# Mutating an antibody Fv against RalGPS1

The antibody Fv in this study covered a patch of its target where charged loops border strands carrying leucine and valine side chains. The target was a Ras-specific guanine nucleotide-releasing factor, RalGPS1-like, or possibly one domain of it. All structures here are computer models, and every binding outcome is a prediction drawn from them, not a measurement.

Target sequence: MEGPLRRKTLLKEGRKPALASWSRYWVILSGSTLLYYGAKSLRGTDRKHYKSTPGKKVSIVGWMVQLPDDPEHPDIFQLNNPEKGNVYKFQTGSRFHAILWHKHLDDACKSNRPQ

Starting Fv: VH: QVQLVQSGGEVKKPGASVKVSCKASGYTLTYSHISWVRQAPGQGLEWMGWINLKSGKTNYEQKFQGRVTMTTDTSTGTAYMELRSLTSDDTAVYYCAREGGLYYTFLVGGGKIVWGQGTTVTVSS VL: DIQLTQSPDSLAVSLGERATINCKSSQSLYDKDFKKNSLAWYQQKPGQPPKLLIYWASTRASGVPDRFSGSGSGTDFTLTISSLQAEDVAVYYCQQFMNNTPTFGGGTKVDIK

Backbone model:
């Protein structure tokens, strides 16, 4: 599964980060690994507006994903790494995409991969 | 599920040190802190600091900075709190509590905090 | 350095009556990022560790009876026990957690009249 997402760090190691801002990524879920491709432009959601090489590769085995009950922001999901105490908020642009990402991420978090 | 079992009560003389243990049992390998909170007889609760169980990183309340050392033994799932240069003002029940940092615990952890049973430390001359 | 002042220090309330406990903070506990107040309430019975009742000022922890409720915002907060029961005899503490360095109020002892 892949597509454009905006990400904001809510907690880092159980704490509020010093700087919390939205960053734009093209995100690919490959098996249980998230690949993050940084944006090349301020706008544009087509793949060409993102870098060709990933800036980050992260295994999400053992992570948790939630659809928060926030009627003001129905397009959000939260992804948390309980091992490090990191919590990330993702904006998908629609409730449909939030539910779709949640489903695929939930399956990947419960995988025994990459081991 | 998760239980925290603390070491037994201790009697110490002024100027001595005490080391209290807090052993986690059950499933405890997710991100968590062990916080240490004390309560003098007839007094309120006083936060002392926390230690991250995995990294060993600590955060001490300023009052205890220089007198307290918090450590972990990841092989046994045990946290330790050592308080040095004891005075009669250190007579208290010492509690450990497992939490992910309170922001983390309350944001995604469902408000789940596990407390130890407490360890009574008496400092008498 | 956030100070919490609880009032009253103690109160006696007849069974089935309302108990009201106040907590005042030296500075606002409202967190703009989470749009919530960084305040919790704990119950402590003799010889026991504290038990979480309320977090984010008004969210009841799992398993906490409906008679416990939290309210308030900014600097002024209230814990209410709508119908006091015998098992509610305890000391109640507010706690702020705004700066990752939590501090407690002085406590309020609740007894049956």
């Amino acid at each position: 599964m892949e597509g454009p997402l905006r990400r904001k760090t809510l907690l880092k190691e159980g704490r509020k980060p010093a700087l919390a801002s939205w960053s734009r990524y093209w995100v690919i879920l490959s098996g249980s690994t998230l690949l993050y491709y940084g944006a090349k432009s301020l706008r544009g959601t087509d793949r060409k507006h993102y870098k060709s090489t990933p800036g980050k590769k992260v295994s999400i085995v053992g992570w948790m994903v939630q659809l928060p009950d926030d009627p003001e922001h129905p397009d959000i999901f939260q992804l948390n790494n309980p091992e490090k105490g990191n919590v990330y908020k993702f904006q998908t642009g629609s409730r449909f995409h939030a539910i779709l990402w949640h489903k695929h991420l939930d399956d990947a978090c419960k995988s025994n991969r990459p081991q | 599920q998760v239980q925290l079992v603390q070491s037994g009560g201790e009697v110490k003389k002024p100027g001595a040190s005490v080391k209290v243990s807090c052993k986690a049992s059950g499933y405890t390998l997710t991100y968590s802190h062990i916080s240490w909170v004390r309560q003098a007889p007839g007094q309120g609760l006083e936060w002392m600091g926390w230690i991250n169980l995995k990294s060993g990183k600590t955060n001490y309340e300023q009052k205890f900075q220089g007198r307290v050392t918090m450590t972990t033994d990841t092989s046994t799932g045990t946290a330790y709190m050592e308080l040095r240069s004891l005075t009669s003002d250190d007579t208290a029940v010492y509690y450990c509590a497992r939490e992910g940092g309170l922001y983390y615990t309350f944001l995604v952890g469902g408000g789940k905090i596990v407390w130890g049973q407490g360890t009574t430390v008496t400092v008498s001359s | 350095d956030i100070q919490l002042t609880q009032s009253p220090d103690s109160l006696a309330v007849s069974l089935g009556e309302r108990a009201t406990i106040n907590c005042k903070s030296s500075q606002s506990l409202y967190d703009k990022d989470f749009k919530k107040n960084s305040l919790a309430w704990y119950q402590q019975k003799p010889g026991q560790p504290p038990k979480l009742l309320i977090y984010w000022a008004s969210t009841r922890a799992s398993g906490v009876p409906d008679r416990f409720s939290g309210s308030g915002s900014g600097t002024d907060f209230t814990l209410t026990i709508s119908s006091l029961q015998a098992e509610d005899v305890a000391v109640y503490y507010c706690q702020q957690f705004m700066n990752n360095t939590p501090t407690f109020g002085g406590g309020t002892k609740v007894d049956i009249k």

Residues are numbered sequentially along each chain, not by an antibody scheme. Binder residues carry a VH or VL label.

In the starting model, VH Tyr31 lay against target Glu13, Gly14 and the loop around Pro82. CDR-H3 covered target Leu10, Leu11 and Val87, while VL Asp31 and Asp33 formed salt bridges with target Lys16. This design served as the first lead, and each variant was made from and compared with the current lead.

## 1. VH Trp50 to Asp

Mutating VH Trp50 to Asp, in CDR-H2, had a positive predicted effect. The tryptophan had made no lasting contact, whereas the aspartate formed a salt bridge with target Arg15. VH His33 and Lys57 also engaged that arginine, although VH Lys54 lost its bridge to target Glu83. Giving the positive side chain an acidic partner probably outweighed the loss. This variant became the current lead.

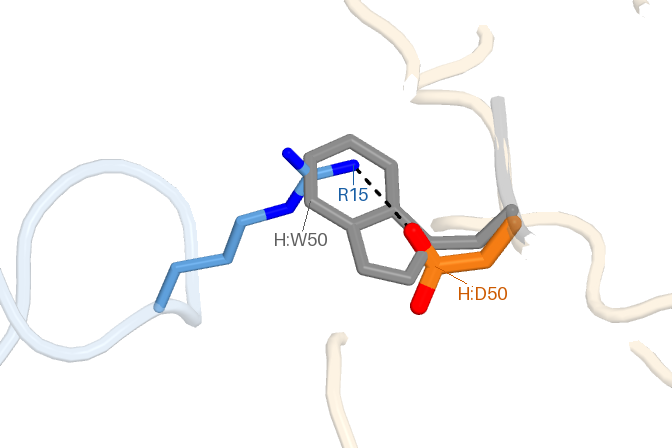
VH Trp50 to Asp beside target Arg15, with the old binder overlaid on the new pose, the old side chain gray, the new one orange and the target blue. Dashes in these pictures mark polar contacts in a single prediction; only those that persist from model to model count as bonds in the text.

## 2. VH Asn52 to Lys

With VH Asn52 mutated to Lys, also in CDR-H2, the variant was expected to be a weaker binder. The asparagine had only grazed target Glu13 and Arg15. Lysine made a salt bridge with Glu13 but brought its positive charge close to Arg15, and several hydrogen bonds to that loop's backbone disappeared. Repulsion may have cancelled the benefit, so a new charge should be judged against all its neighbours.

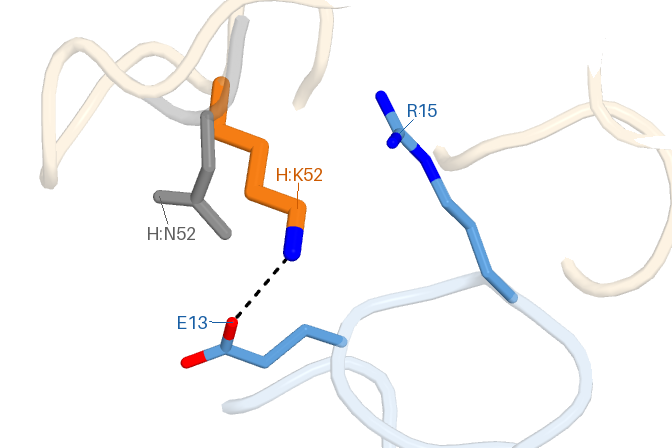
VH Asn52 to Lys with target Glu13 and Arg15.

## 3. VH Tyr31 to Thr, Asp50 to Glu and Asn52 to Arg

The predicted effect of combining VH Tyr31 to Thr, Asp50 to Glu and Asn52 to Arg was negative. VH Glu50 kept the bridge to target Arg15, and VH Arg52 gained one with Glu13. In CDR-H1, however, threonine retained none of the tyrosine's contacts with target Glu13, Gly14, Lys84 and Gly85. Losing the ring was a plausible cause, though these mutations could not be separated.

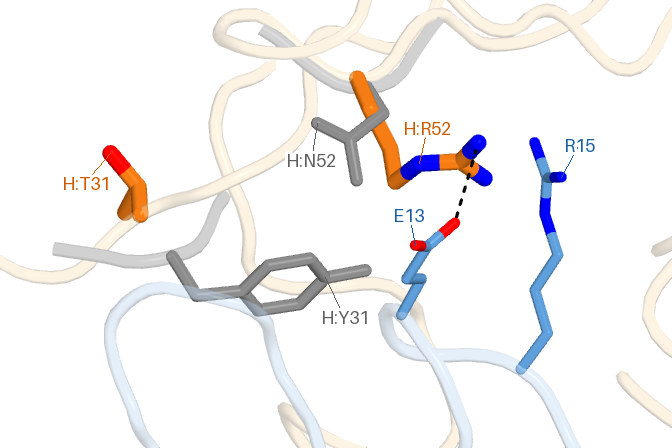
VH Tyr31 to Thr and Asn52 to Arg with target Glu13 and Arg15, the old binder overlaid on the new pose.

## 4. VL Lys35 to Asn

VL Lys35 to Asn, in CDR-L1, left predicted binding about the same. Asparagine still rested against target Asp70 but gave up the lysine's salt bridge with Glu72. That pairing apparently contributed little, as is common for exposed charges that water can satisfy. The lead kept its lysine.

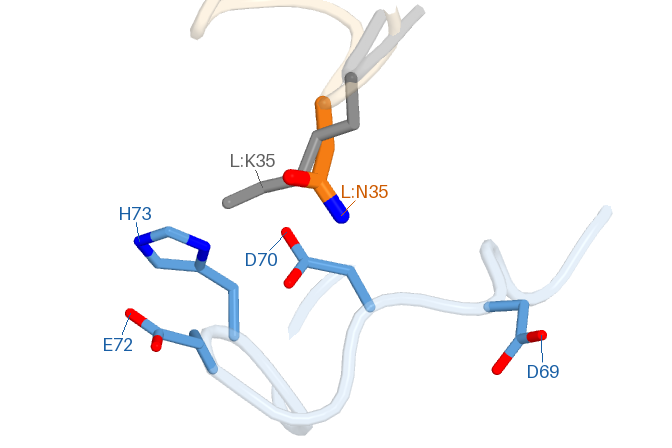
VL Lys35 to Asn near target Asp69, Asp70, Glu72 and His73.

## 5. VH Val108 to Phe

The variant carrying VH Val108 to Phe, in CDR-H3, was expected to be a stronger binder. In the lead, valine had only brushed target Asn80. The larger phenylalanine settled against target Val87, and VH Tyr104 gained contacts with Gly14 and Asn80, although VH Leu107 left Val87. The ring probably covered this nonpolar strand surface more effectively. The mutation was carried forward.

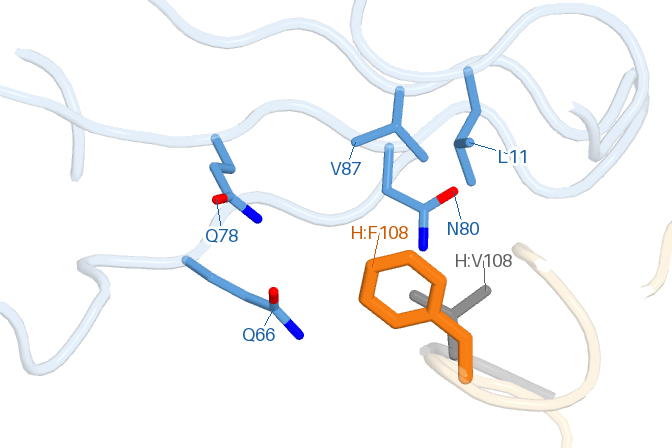
VH Val108 to Phe among target Leu11, Gln66, Gln78, Asn80 and Val87.

## 6. VH Tyr103 to Ala, VL Asp31 to Leu and VL Asn100 to Thr

Together, VH Tyr103 to Ala, VL Asp31 to Leu and VL Asn100 to Thr had a negative predicted effect. The alanine still touched target Leu11 and gained a backbone hydrogen bond with Gly14, but no longer reached Lys16. The leucine stayed against Lys16 without the aspartate's salt bridge, while the threonine maintained contact with Arg15. Leaving Lys16 less well paired may have mattered, but no single mutation could be blamed.

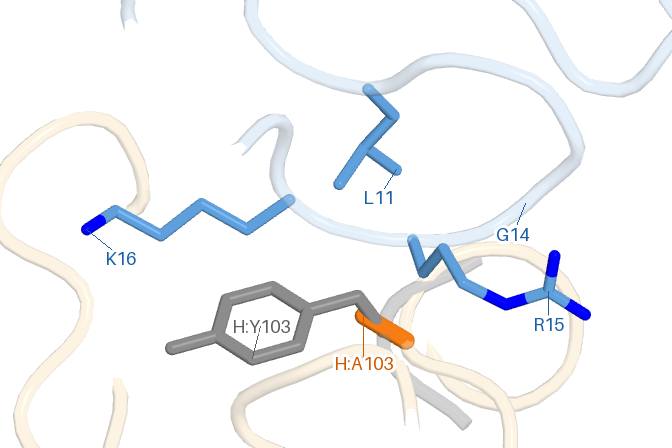
VH Tyr103 to Ala with target Leu11, Gly14, Arg15 and Lys16.

## 7. VH Gly100 to Lys

Predicted binding was essentially unchanged by VH Gly100 to Lys, in CDR-H3. Glycine had lain just within reach of target Glu13 and Gly14. Lysine hydrogen-bonded to the backbone of target Glu83, but VH Tyr104 lost its hold on Asn80. The gain and loss seemed to balance, and the lead stayed as it was.

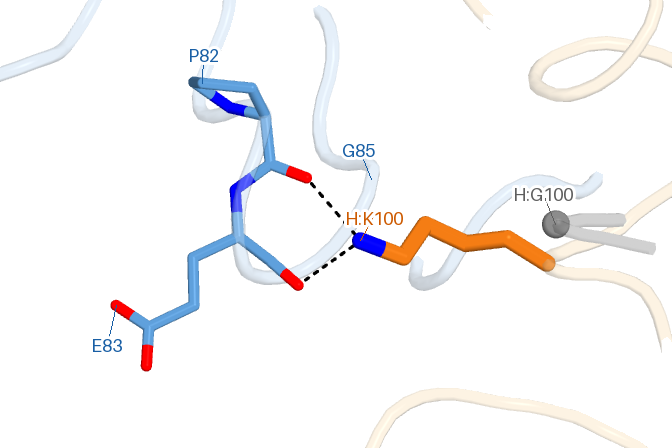
VH Gly100 to Lys near target Pro82, Glu83 and Gly85.

## 8. VH Gly100 to Lys, VH Tyr103 to Gly and VL Ser38 to Asp

A variant combining VH Gly100 to Lys, VH Tyr103 to Gly and VL Ser38 to Asp was expected to be a much stronger binder. The aspartate formed a salt bridge with target Lys16, where serine had made no stable contact. The glycine gave up the tyrosine's contacts with Leu11 and Lys16, and the new lysine only skimmed Gly14 and Pro82.

Elsewhere in CDR-H3, VH Leu102 met target Arg15, VH Leu107 made a backbone hydrogen bond to Asn80, and VH Phe108 reached Leu11. Removing the tyrosine may have let the loop resettle while the acid paired with Lys16. VH Lys100 had been neutral alone, but the other mutations were not tested separately. All three entered the current lead.

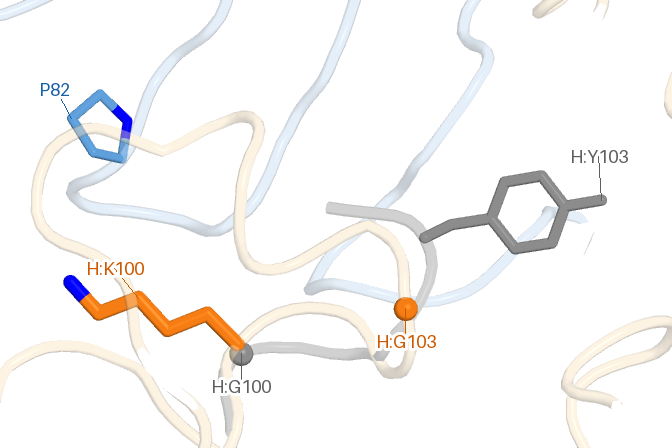
VH Tyr103 to Gly and Gly100 to Lys with target Pro82, the old binder overlaid on the new pose.

## 9. VH Gly109 to Trp

VH Gly109 to Trp, in CDR-H3, had a strongly negative predicted effect. Glycine had been in marginal contact with target Met64, and tryptophan did no more than graze Pro82. Meanwhile, VH Tyr31, His33 and Leu107 each lost hydrogen bonding to the target. The loop may have needed glycine's small size or backbone freedom here.

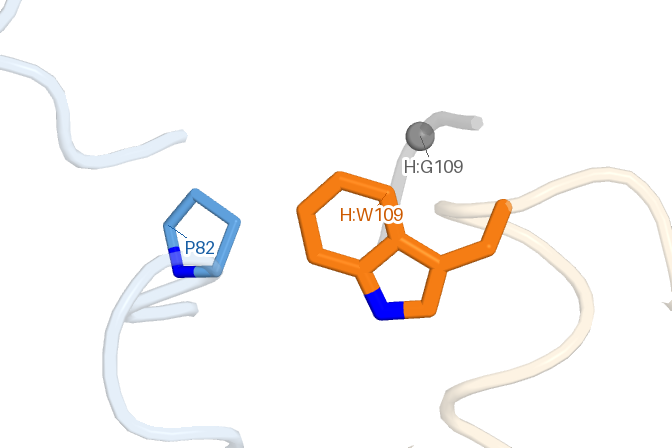
VH Gly109 to Trp near target Pro82, the old binder overlaid on the new pose.

## 10. VL Asn100 to Glu

Mutating VL Asn100 to Glu, in CDR-L3, gave what was expected to be a far weaker binder. Asparagine had nestled against target Arg15 and Lys16 and hydrogen-bonded to the Lys16 backbone. Glutamate hardly reached either, and the bridge from VH Glu99 to Arg15 was also lost. Despite the positive charges nearby, the site appeared to prefer a short amide, which can donate a hydrogen bond as a carboxylate cannot.

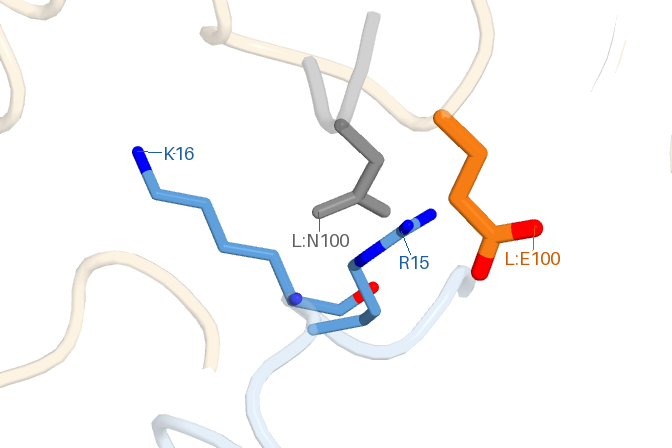
VL Asn100 to Glu with target Arg15 and Lys16.

## 11. VH His33 to Asp, Lys54 to Glu and Phe108 to Gln

For VH His33 to Asp, Lys54 to Glu and Phe108 to Gln together, the predicted effect was strongly negative. The aspartate made a salt bridge with target Arg15 in place of histidine's hydrogen bonds to Glu13 and Arg15. VH position 54 went from slight contact to none. Phenylalanine had spanned target Leu11, Asn80, Asn81, Pro82, Gly85 and Val87, of which glutamine retained only Pro82. That shrunken footprint was a likely, though unproven, contributor.

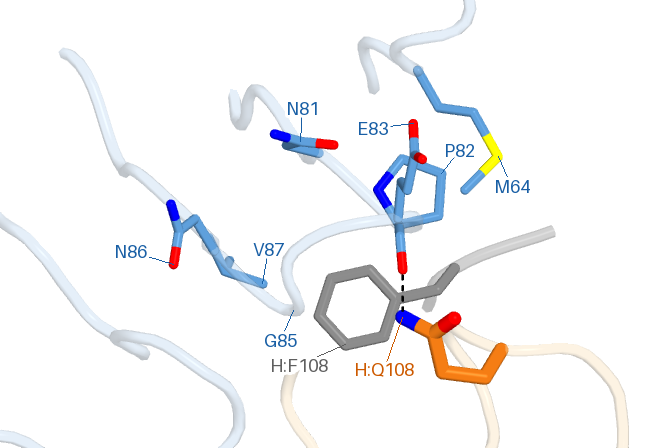
VH Phe108 to Gln with target Met64, Asn81, Pro82, Glu83, Gly85, Asn86 and Val87.

## 12. VH Phe108 to Ile

With VH Phe108 to Ile, the Fv was expected to be a weaker binder. Of the broad surface under the phenylalanine, isoleucine held only target Gly85, and hydrogen bonds from VH Tyr31 and His33 were lost. Hydrophobicity alone seemed insufficient, since a branched side chain, like the earlier valine, covered less than the flat ring.

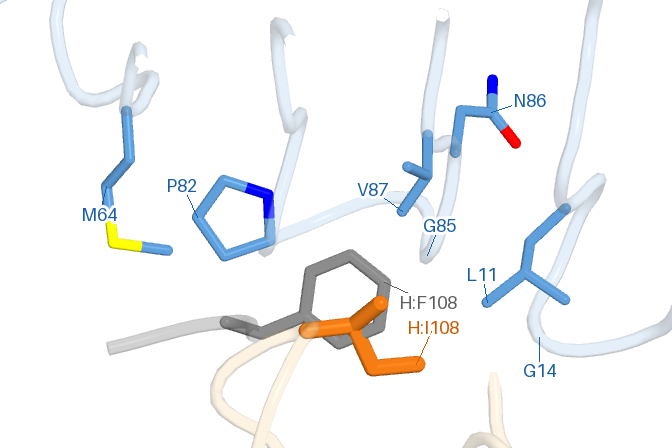
VH Phe108 to Ile with target Leu11, Gly14, Met64, Pro82, Gly85, Asn86 and Val87.

## 13. VH Phe108 to Tyr

The predicted effect of VH Phe108 to Tyr was large and negative. Tyrosine lost the phenylalanine's close fit and merely brushed target Leu11 and Gly14, while VH Leu107 lost its backbone bond to Asn80. The residues differ only by a hydroxyl, suggesting that the site lacked room or a partner for that polar tip.

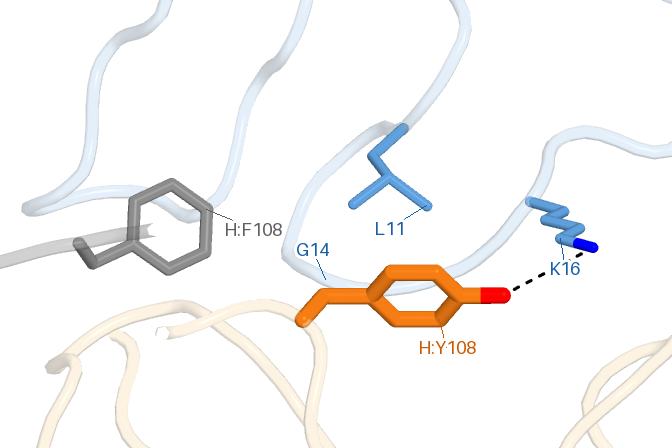
VH Phe108 to Tyr with target Leu11, Gly14 and Lys16, the old binder overlaid on the new pose.

## 14. VL Asn100 to Leu

VL Asn100 to Leu was expected to produce a much weaker binder. Leucine stayed against target Arg15 but lost asparagine's contact and hydrogen bond with Lys16. Hydrogen bonds from VH Tyr31 and His33 went too. Because leucine is close to asparagine in size, this result, like the one for glutamate, pointed to the amide's hydrogen bonding.

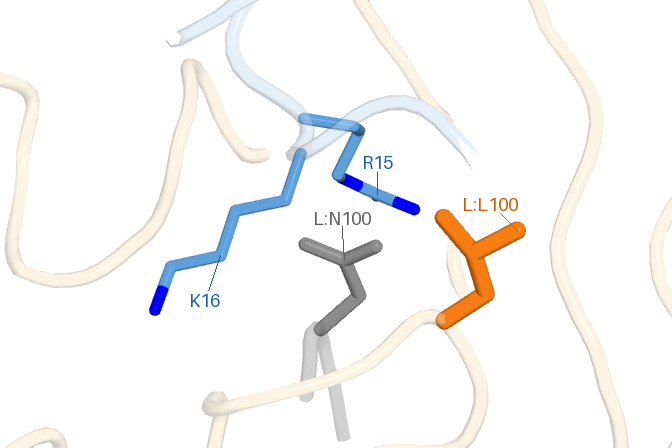
VL Asn100 to Leu beside target Arg15 and Lys16.

## 15. VH Tyr31 to Phe, VH Leu107 to Lys and VL Phe34 to Val

Combining VH Tyr31 to Phe, VH Leu107 to Lys and VL Phe34 to Val had a strongly negative predicted effect. VH Phe31 touched only target Glu83, abandoning the tyrosine's contacts. VH Lys107 lost the backbone bond to Asn80, and VL Val34 lost the ring's contacts with Leu10, Leu11 and Val87. With several parts of the interface disturbed at once, this variant alone could not identify the cause.

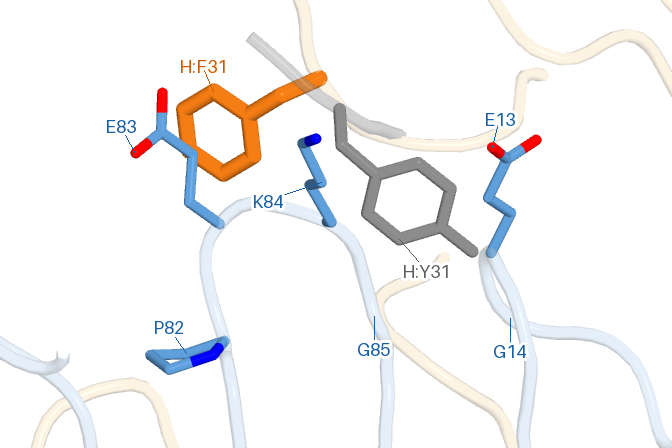
VH Tyr31 to Phe with target Glu13, Gly14, Pro82, Glu83, Lys84 and Gly85.

## 16. VH Tyr31 to Phe

On its own, VH Tyr31 to Phe had a roughly neutral predicted effect. The ring still lay against target Glu13, Gly14, Lys84 and Gly85. Tyrosine's hydrogen bonds to Glu13 and Gly14 disappeared, while a backbone bond with Glu83 formed. The ring therefore seemed more important than the hydroxyl, and the previous variant's decline probably involved its other mutations. Tyrosine was retained.

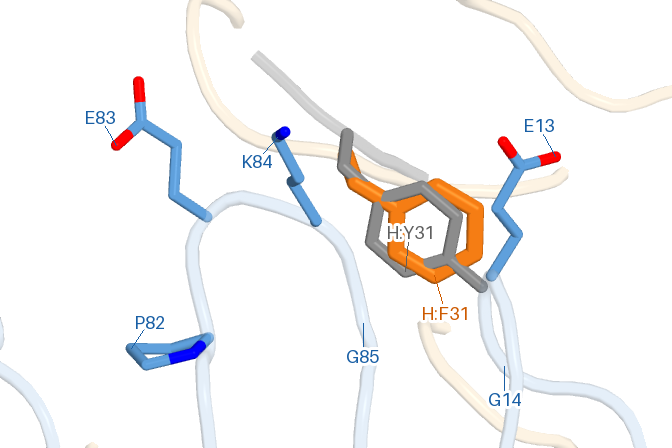
The single mutation VH Tyr31 to Phe among target Glu13, Gly14, Pro82, Glu83, Lys84 and Gly85.

## 17. VH Glu99 to Ala, Tyr104 to Leu and Phe108 to Tyr

With VH Glu99 to Ala, Tyr104 to Leu and Phe108 to Tyr, all in CDR-H3, the variant was expected to be a far weaker binder. Alanine lost the salt bridge to target Arg15, leucine lost the contact with Leu11, and VH Tyr108 held only Leu11. The binding pose also shifted. Since VH Tyr108 alone had caused a large predicted decline, the cost of the other mutations remained unclear.

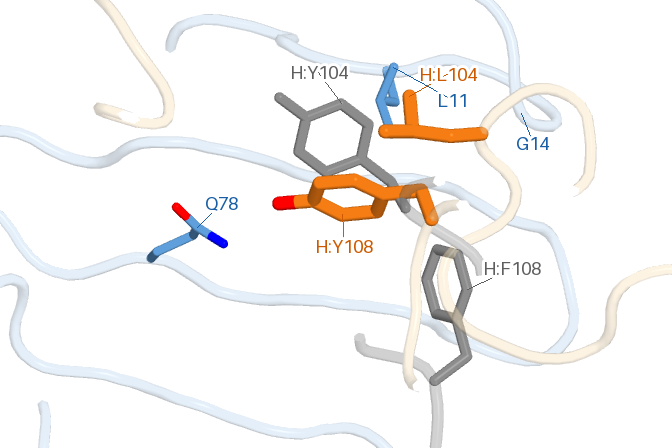
VH Phe108 to Tyr and Tyr104 to Leu with target Leu11, Gly14 and Gln78, the old binder overlaid on the new pose.

## The best design and what the target favored

Variant 8 was the best overall. It carried VH Trp50 to Asp, Gly100 to Lys, Tyr103 to Gly and Val108 to Phe, plus VL Ser38 to Asp. Its interface was modelled with confidence, and it was expected to be a much stronger binder than the starting Fv.

Final Fv: VH: QVQLVQSGGEVKKPGASVKVSCKASGYTLTYSHISWVRQAPGQGLEWMGDINLKSGKTNYEQKFQGRVTMTTDTSTGTAYMELRSLTSDDTAVYYCAREKGLGYTFLFGGGKIVWGQGTTVTVSS VL: DIQLTQSPDSLAVSLGERATINCKSSQSLYDKDFKKNDLAWYQQKPGQPPKLLIYWASTRASGVPDRFSGSGSGTDFTLTISSLQAEDVAVYYCQQFMNNTPTFGGGTKVDIK

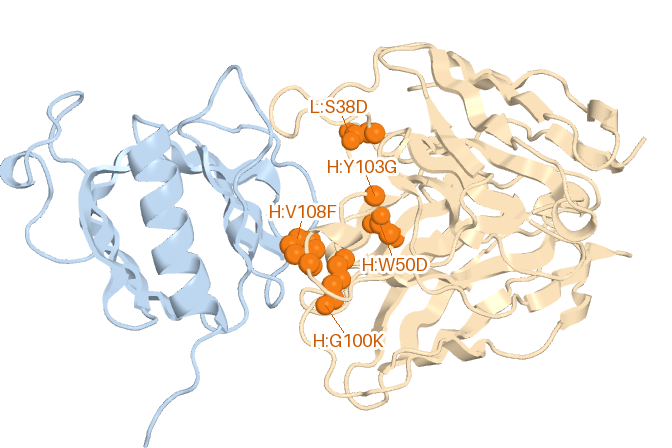
The whole final complex, with the target pale blue, the binder pale orange and side chains that differ from the start as orange spheres.

The predictions favored acidic partners for the target's basic loop: VH Asp50 and Glu99 for Arg15, and VL Asp31 and Asp38 for Lys16. Of these, only VH Asp50 was tested in isolation. Beside that loop, they favored neutral hydrogen bonding, from VL Asn100 to the Lys16 backbone and VH Asn52 to Glu13.

They also favored aromatic rings over the neighbouring surface. Phenylalanine was the best residue tried at VH 108, spanning target Leu11, Val87 and the stretch around Pro82, while VL Phe34 covered Leu10, Leu11 and Val87. Either tyrosine or phenylalanine served at VH 31, against target Glu13, Gly14, Lys84 and Gly85.

The models argued against a positive charge at VH 52, a bulky residue at VH 109, a hydroxyl or smaller side chain at VH 108, and glutamate or leucine at VL 100. New salt bridges were predicted to help when the surrounding fit largely survived, and did not rescue variants that lost ring contacts or placed like charges together.